User: The target is a YhcH/YjgK/YiaL family protein from Draconibacterium: MITDTLKSCFIYFKINTYFKESFDFIKTLNENTPVGSYEIVPGLIAHVMEYETGETFQYGWEAHKKFIDIQYCLRGRERIQWTPLSPKLNPTIEYDSENDRTFFQGPGENTFIDTGKDIFALFFPNDAHAPQLCVENPEFIKKVVVKVPVNS
The starting minibinder is: QMIREPSPEVKRIIREAADYVRKNPEEFRPVGGKAPQIDFGKTKDYKFMVARNEESDTVYVFILSLSGKPAGLKAIDLAKYQ

Predicted structure:
């Protein structure tokens, strides 16, 4: 898992050939960017979405197999709990290959990432996370998630 | 459904957008750390917005349906554009 300021994103460009393009695109977005999906290049898709943050994430933990997430708030702030995948996490909803997602229940780390104010969060396939948490109080946020193919 | 092969009219607007950014760089400077997205007209089928990352030579043309849903995205490298 990586969390840093958007200004510092260049540090990570050598990890994956799509990272530079993903961050370059994120830097052109603002709170007025329409909700929906954008194909940056073939196979590199960004999703702009809106929702209200809350005190719990009802699905426990989620993780991805085929894509790395780059998550960035365009409006408001989001708290995301993080834990590495471990045998203590039990799949509760089978892997959904259409949405590249598995849900888990179980004990995880007490590690929290507060996105917003130019802070991004990046989750590799081994990074389970519980998103949609409020920092202080529930708020209606807008965020972008870039789905970056894992290098094979 | 996303646009795969833009029409001649859409291609013309994409070229005009790149020219506009080149001629008007100050309009695309961040304001309060936020990159502006500039409305760039419409056709009978689409609306257009243009944005640039000040730190790169890439211009993005956002192609939206008339209802405002994403319909396409075109990246233009200003270093290669005449």
């Amino acid at each position: 898992m990586i969390t840093d300021t958007l200004k510092s994103c260049f540090i990570y460009f050598k990890i994956n050939t799509y990272f530079k393009e993903s961050f370059d695109f994120i830097k052109t977005l603002n709170e007025n960017t329409p909700v929906g999906s954008y194909e940056i290049v073939p196979g590199l898709i960004a999703h702009v979405m809106e929702y209200e943050t809350g005190e719990t994430f009802q699905y426990g933990w989620e993780a991805h197999k085929k894509f790395i997430d780059i998550q960035y708030c365009l409006r408001g702030r989001e708290r995301i709990q993080w834990t590495p995948l471990s045998p203590k996490l039990n799949p509760t909803i089978e892997y959904d290959s259409e949405n590249d997602r598995t849900f888990f229940q179980g004990p995880g780390e007490n590690t929290f990432i507060d996105t917003g104010k130019d802070i991004f969060a990046l989750f590799f396939p081994n990074d389970a996370h519980a998103p949609q948490l409020c920092v202080e109080n529930p708020e209606f946020i807008k965020k972008v998630v870039v789905k970056v193919p894992v290098n094979s | 459904q996303m646009i795969r092969e833009p029409s001649p009219e859409v291609k013309r607007i994409i070229r005009e957008a790149a020219d506009y950014v080149r001629k008007n760089p100050e309009e695309f400077r961040p304001v309060g750390g936020k990159a502006p997205q500039i409305d760039f007209g419409k056709t009978k089928d689409y609306k257009f917005m243009v944005a640039r990352n000040e730190e790169s030579d890439t211009v993005y043309v956002f192609i939206l349906s008339l209802s405002g849903k994403p319909a396409g995205l075109k990246a233009i490298d200003l270093a290669k554009y005449q």
Where do they meet?

Expert: Mainly along target residues K20 to I45: a helical stretch carrying D24, F25, K27 and T28, a loop from L29 to V35, and a strand including Y38 and I40. Every structure and outcome here is a computer prediction, not a laboratory measurement.

User: Each trial changes the binder and is compared with the best design so far. What does A35G+F62M do?

Expert: The predicted effect is strongly negative. On a binder strand, M62 keeps the ring's contacts with target F25 and Y38 but loses L29. In a loop, G35 gives up target T28 while adding a backbone hydrogen bond to K27. Thinner nonpolar contact may be the cost.

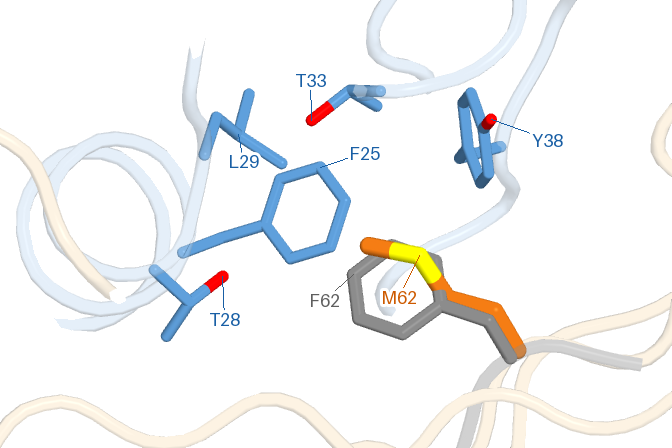
F62M near target F25, L29 and Y38, with the old side chain gray, the new one orange and target residues blue. The close-ups each come from a single predicted structure, whose polar contacts are dashed; the discussion ignores those that don't recur across predictions.

User: M2S+N53W?

Expert: The prediction is negative. S2 loses methionine's faint contact with the target strand. W53 still meets target K27 but drops the hydrogen bond to D24, and binder E55's salt bridge to K27 also goes. Bulk may disturb this polar patch.

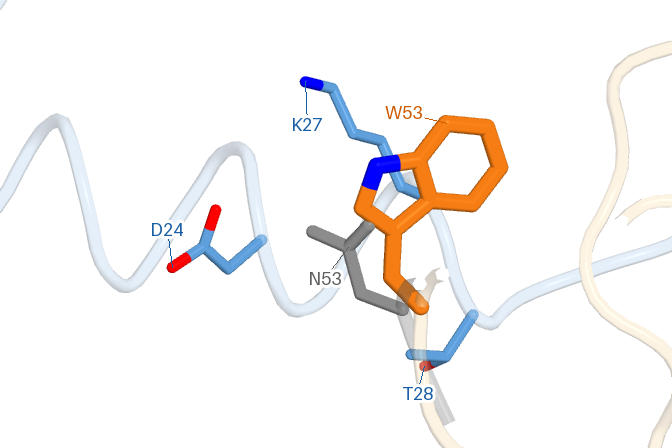
N53W with target D24, K27 and T28.

User: K34L+R52G?

Expert: This has a large negative predicted effect. Loop residue L34 gains target L29 and N30, but binder M49 loses target P34 and binder N53 loses D24. Glycine may loosen the strand carrying both.

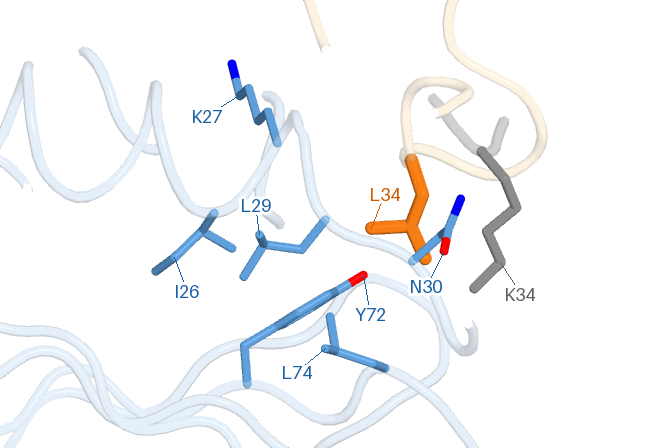
K34L near target L29, N30 and L74.

User: A51V+Y60Q+P70R+L73M?

Expert: The predicted effect is sharply negative, and the binder cannot be placed reliably. Previously, Y60 and L73 covered target F25 from neighboring strands, and P70 lay against Y38. Losing that nonpolar cover could matter, but no change is isolated.

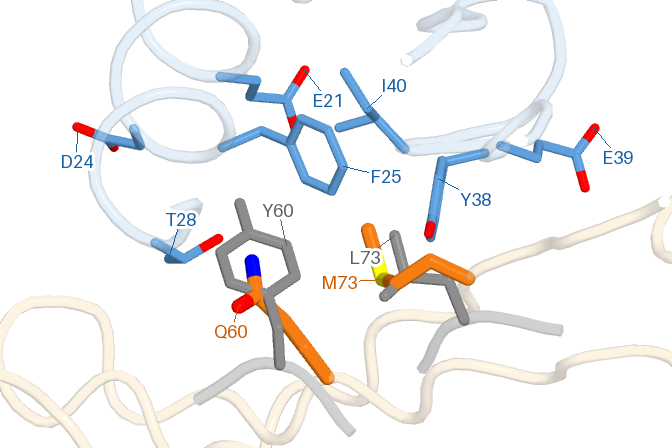
L73M and Y60Q near target F25, T28 and I40.

User: M49F+E55M+Y60N+L64V?

Expert: Strongly negative in the prediction, with no dependable complex. The changes remove the ring against target F25 and T28 and the charge paired with K27, while reshaping the side chains against P34.

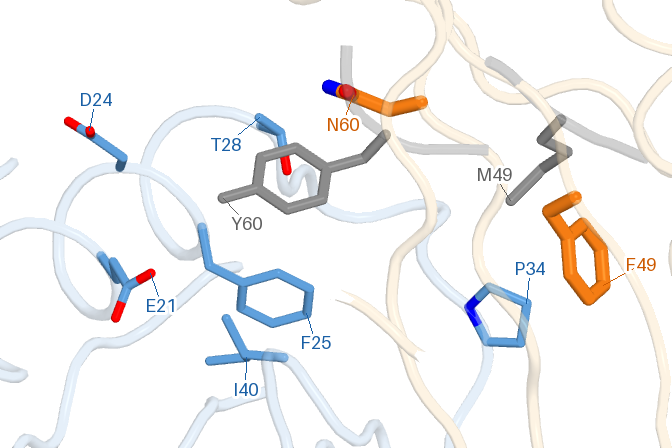
Y60N and M49F near target F25, T28 and P34.

User: R52Y+L73F?

Expert: The predicted effect is heavily negative, and the binder's position is uncertain. R52 only grazed target T28, whereas L73 sat against F25 and I40, where a rigid ring may not fit.

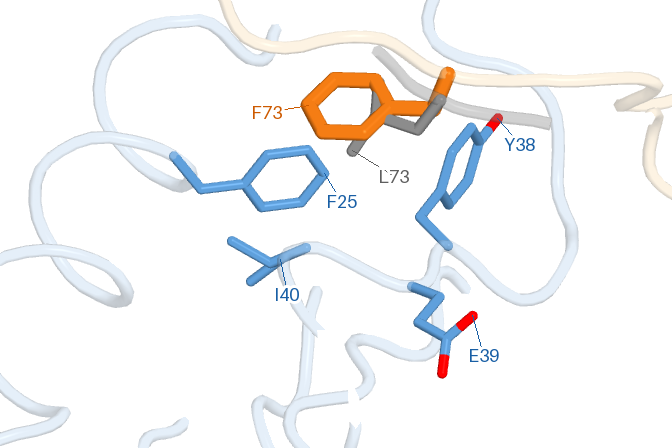
L73F with target F25, Y38, E39 and I40.

User: Y20F+M49R?

Expert: The predicted effect is neutral, so the starting design stays. Binder helix position 20 remains off the interface. R49 trades contact with target P34 for a hydrogen bond to the N32 backbone, apparently an even exchange.

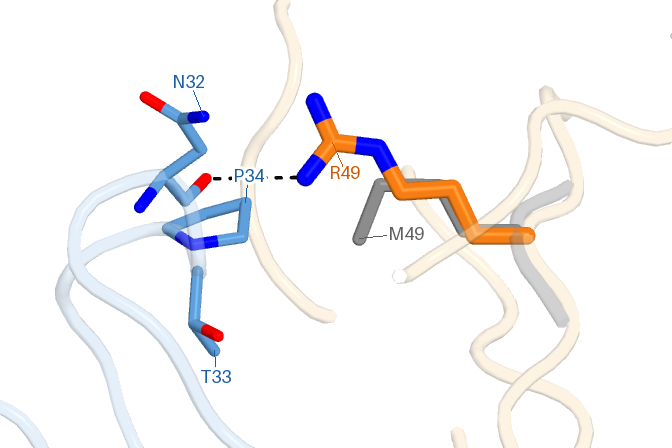
M49R with target N32, T33 and P34.

User: E55H+L64V?

Expert: The prediction turns strongly negative. H55 loses the salt bridge to target K27, while V64 still touches P34. The shorter valine may fit less snugly, but either change could be responsible.

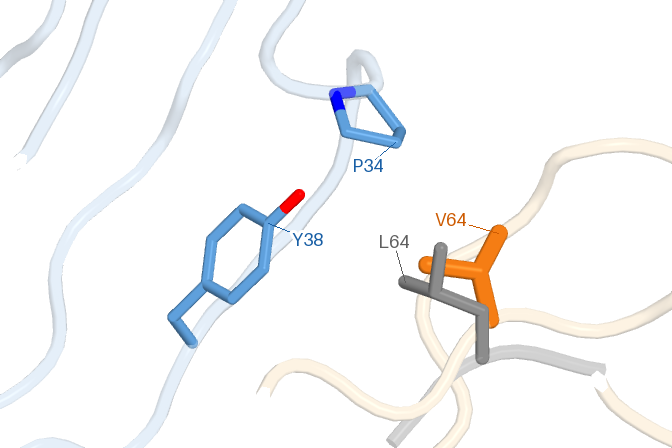
L64V with target P34 and Y38.

User: M2F+P36V?

Expert: The predicted effect is positive, making this the best design so far. Where methionine skimmed target S37, Y38 and E39, F2 rests against them and reaches I45. V36, like proline, only brushes target N30, so the ring's broader surface is the likelier contributor.

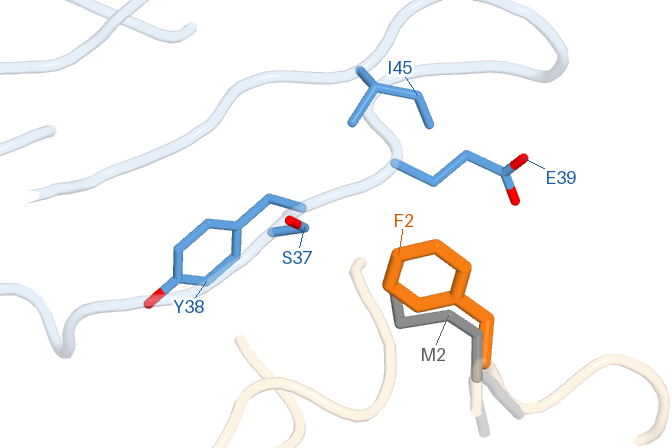
M2F with target S37, Y38, E39 and I45.

User: F2Y+E55W+Y60H+P70R?

Expert: A large negative effect is predicted, with no trustworthy placement. Binder position 2 gains a hydroxyl, target K27 loses its acidic partner, and F25 faces a smaller, more polar ring. Their effects cannot be separated.

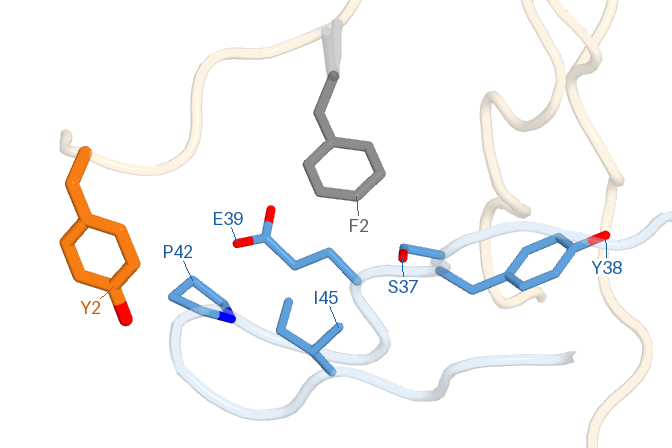
F2Y laid onto the earlier design's pose, near target S37, Y38, E39 and I45.

User: V31E+R52Y?

Expert: This comes out positive in the prediction, and both changes carry forward. The contacts don't explain it: binder position 31 stays clear of the target, and Y52 only grazes T28. Tolerance of Y52 here points to L73F as the earlier problem, though the surrounding sequence differs.

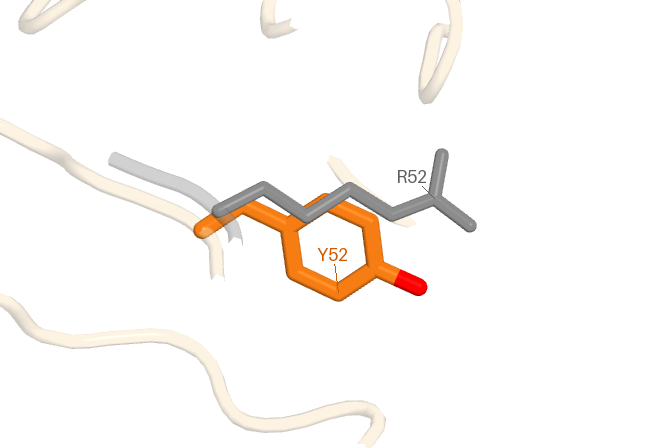
R52Y, with no target residue close enough to draw.

User: Y60R+F62K?

Expert: The predicted effect is severely negative, and no reliable complex emerges. Both rings lay against target F25, with F62 also meeting L29 and Y38. Charged replacements probably suit this nonpolar patch poorly, since burying them means shedding water.

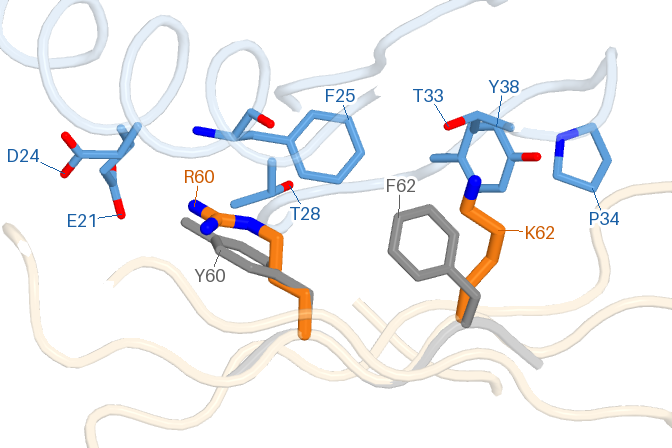
F62K and Y60R laid onto the earlier design's pose, near target F25, T28 and Y38.

User: E27A+A35P+M49R+T58I?

Expert: Together their predicted effect is positive, and all join the best design so far. P35 extends alanine's contact with target T28 to K27 and L29, keeping the backbone hydrogen bond to N30. R49 again bonds to the target N32 backbone, I58 brushes D24, and A27 stays off the interface. Binder S56 gains hydrogen bonds to target K20 and D24. Proline may steady its loop, but the credit cannot be divided.

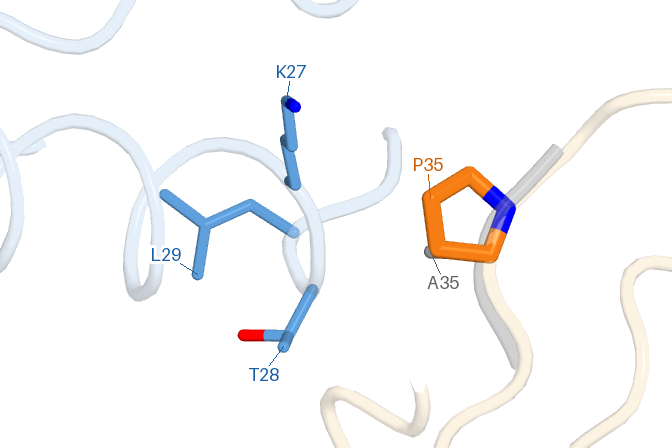
A35P with target K27, T28 and L29.

User: N53S+L64S?

Expert: The prediction is strongly negative. S53 loses the hydrogen bond to the target D24 backbone, and S64 lets go of P34. Binder R49 and Y60 also lose their hydrogen bonds to target backbone. Serine seems too short to maintain this fit.

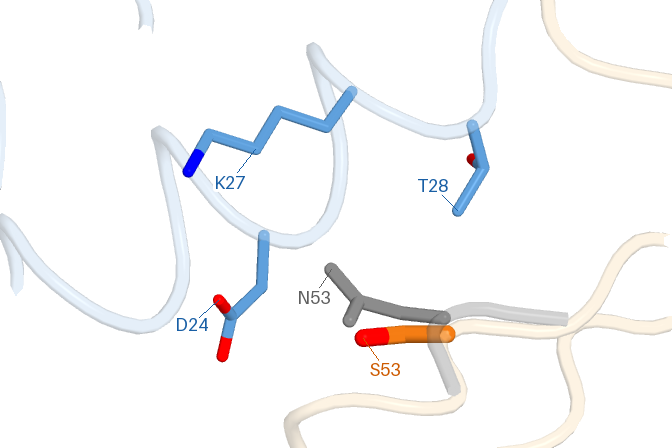
N53S with target D24, K27 and T28.

User: F62Y+L73R?

Expert: The predicted effect is strongly negative, and the binder sits differently. Both residues leave target F25. Y62 merely skims target V35 and E50, while R73 forms a salt bridge with E50 and meets F140, but lies near the like-charged R75. Added polarity probably disfavors the original site.

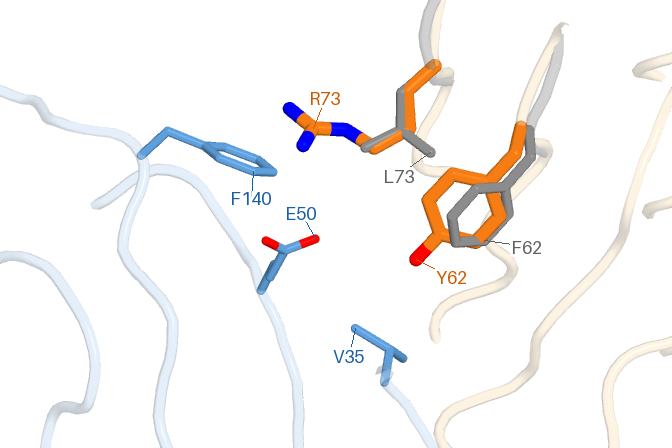
L73R and F62Y near target V35, E50 and F140, with the old binder laid onto the new pose.

User: F2K+E55F?

Expert: Essentially no effect is predicted, and neither change is kept. K2 replaces the ring's contacts with a hydrogen bond to the target S37 backbone. F55 abandons target K27, and binder R4 loses its salt bridge to E39. These salt bridges thus look dispensable here, which casts suspicion on L64V in the earlier E55H+L64V trial.

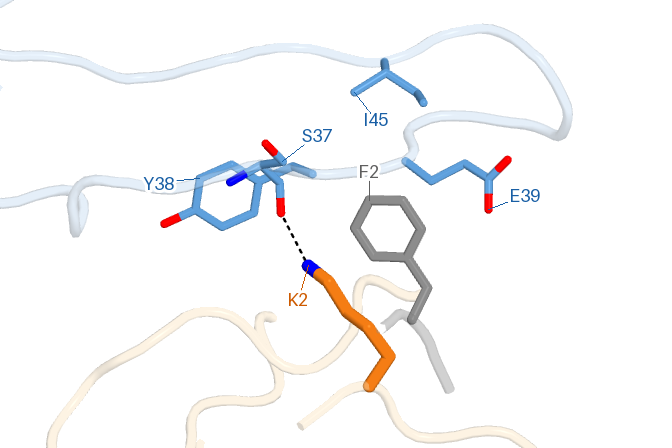
F2K with target S37, Y38, E39 and I45.

User: Which design is best overall, and what does this target want?

Expert: The best carries M2F+E27A+V31E+A35P+P36V+M49R+R52Y+T58I. It is predicted to bind far better than the start, with a confidently modelled interface.

Its sequence is: QFIREPSPEVKRIIREAADYVRKNPEAFRPEGGKPVQIDFGKTKDYKFRVAYNEESDIVYVFILSLSGKPAGLKAIDLAKYQ

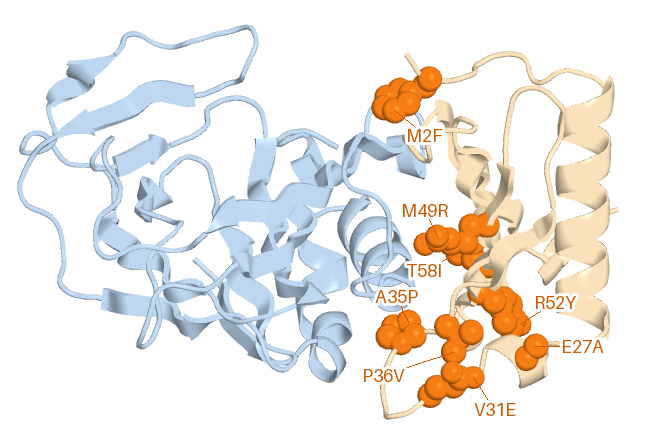
The final complex, with the target pale blue, the binder pale orange and side chains that differ from the start as orange spheres.

The predictions favor a nonpolar center: binder Y60, F62 and L73 around target F25, with L64 against P34. Every trial altering one of these fares far worse, although always alongside other changes.

Around that center, they favor binder P35 against target K27 to L29, Q37 hydrogen bonding to T28 and T33, and polar N53 and S56 by D24. The edges are more forgiving: binder position 49 accepts methionine or arginine, and F2 suits the target strand, though lysine is tolerated together with E55F.

The predictions argue against putting charge or extra polarity against target F25, enlarging binder L73 to a ring, or shortening L64.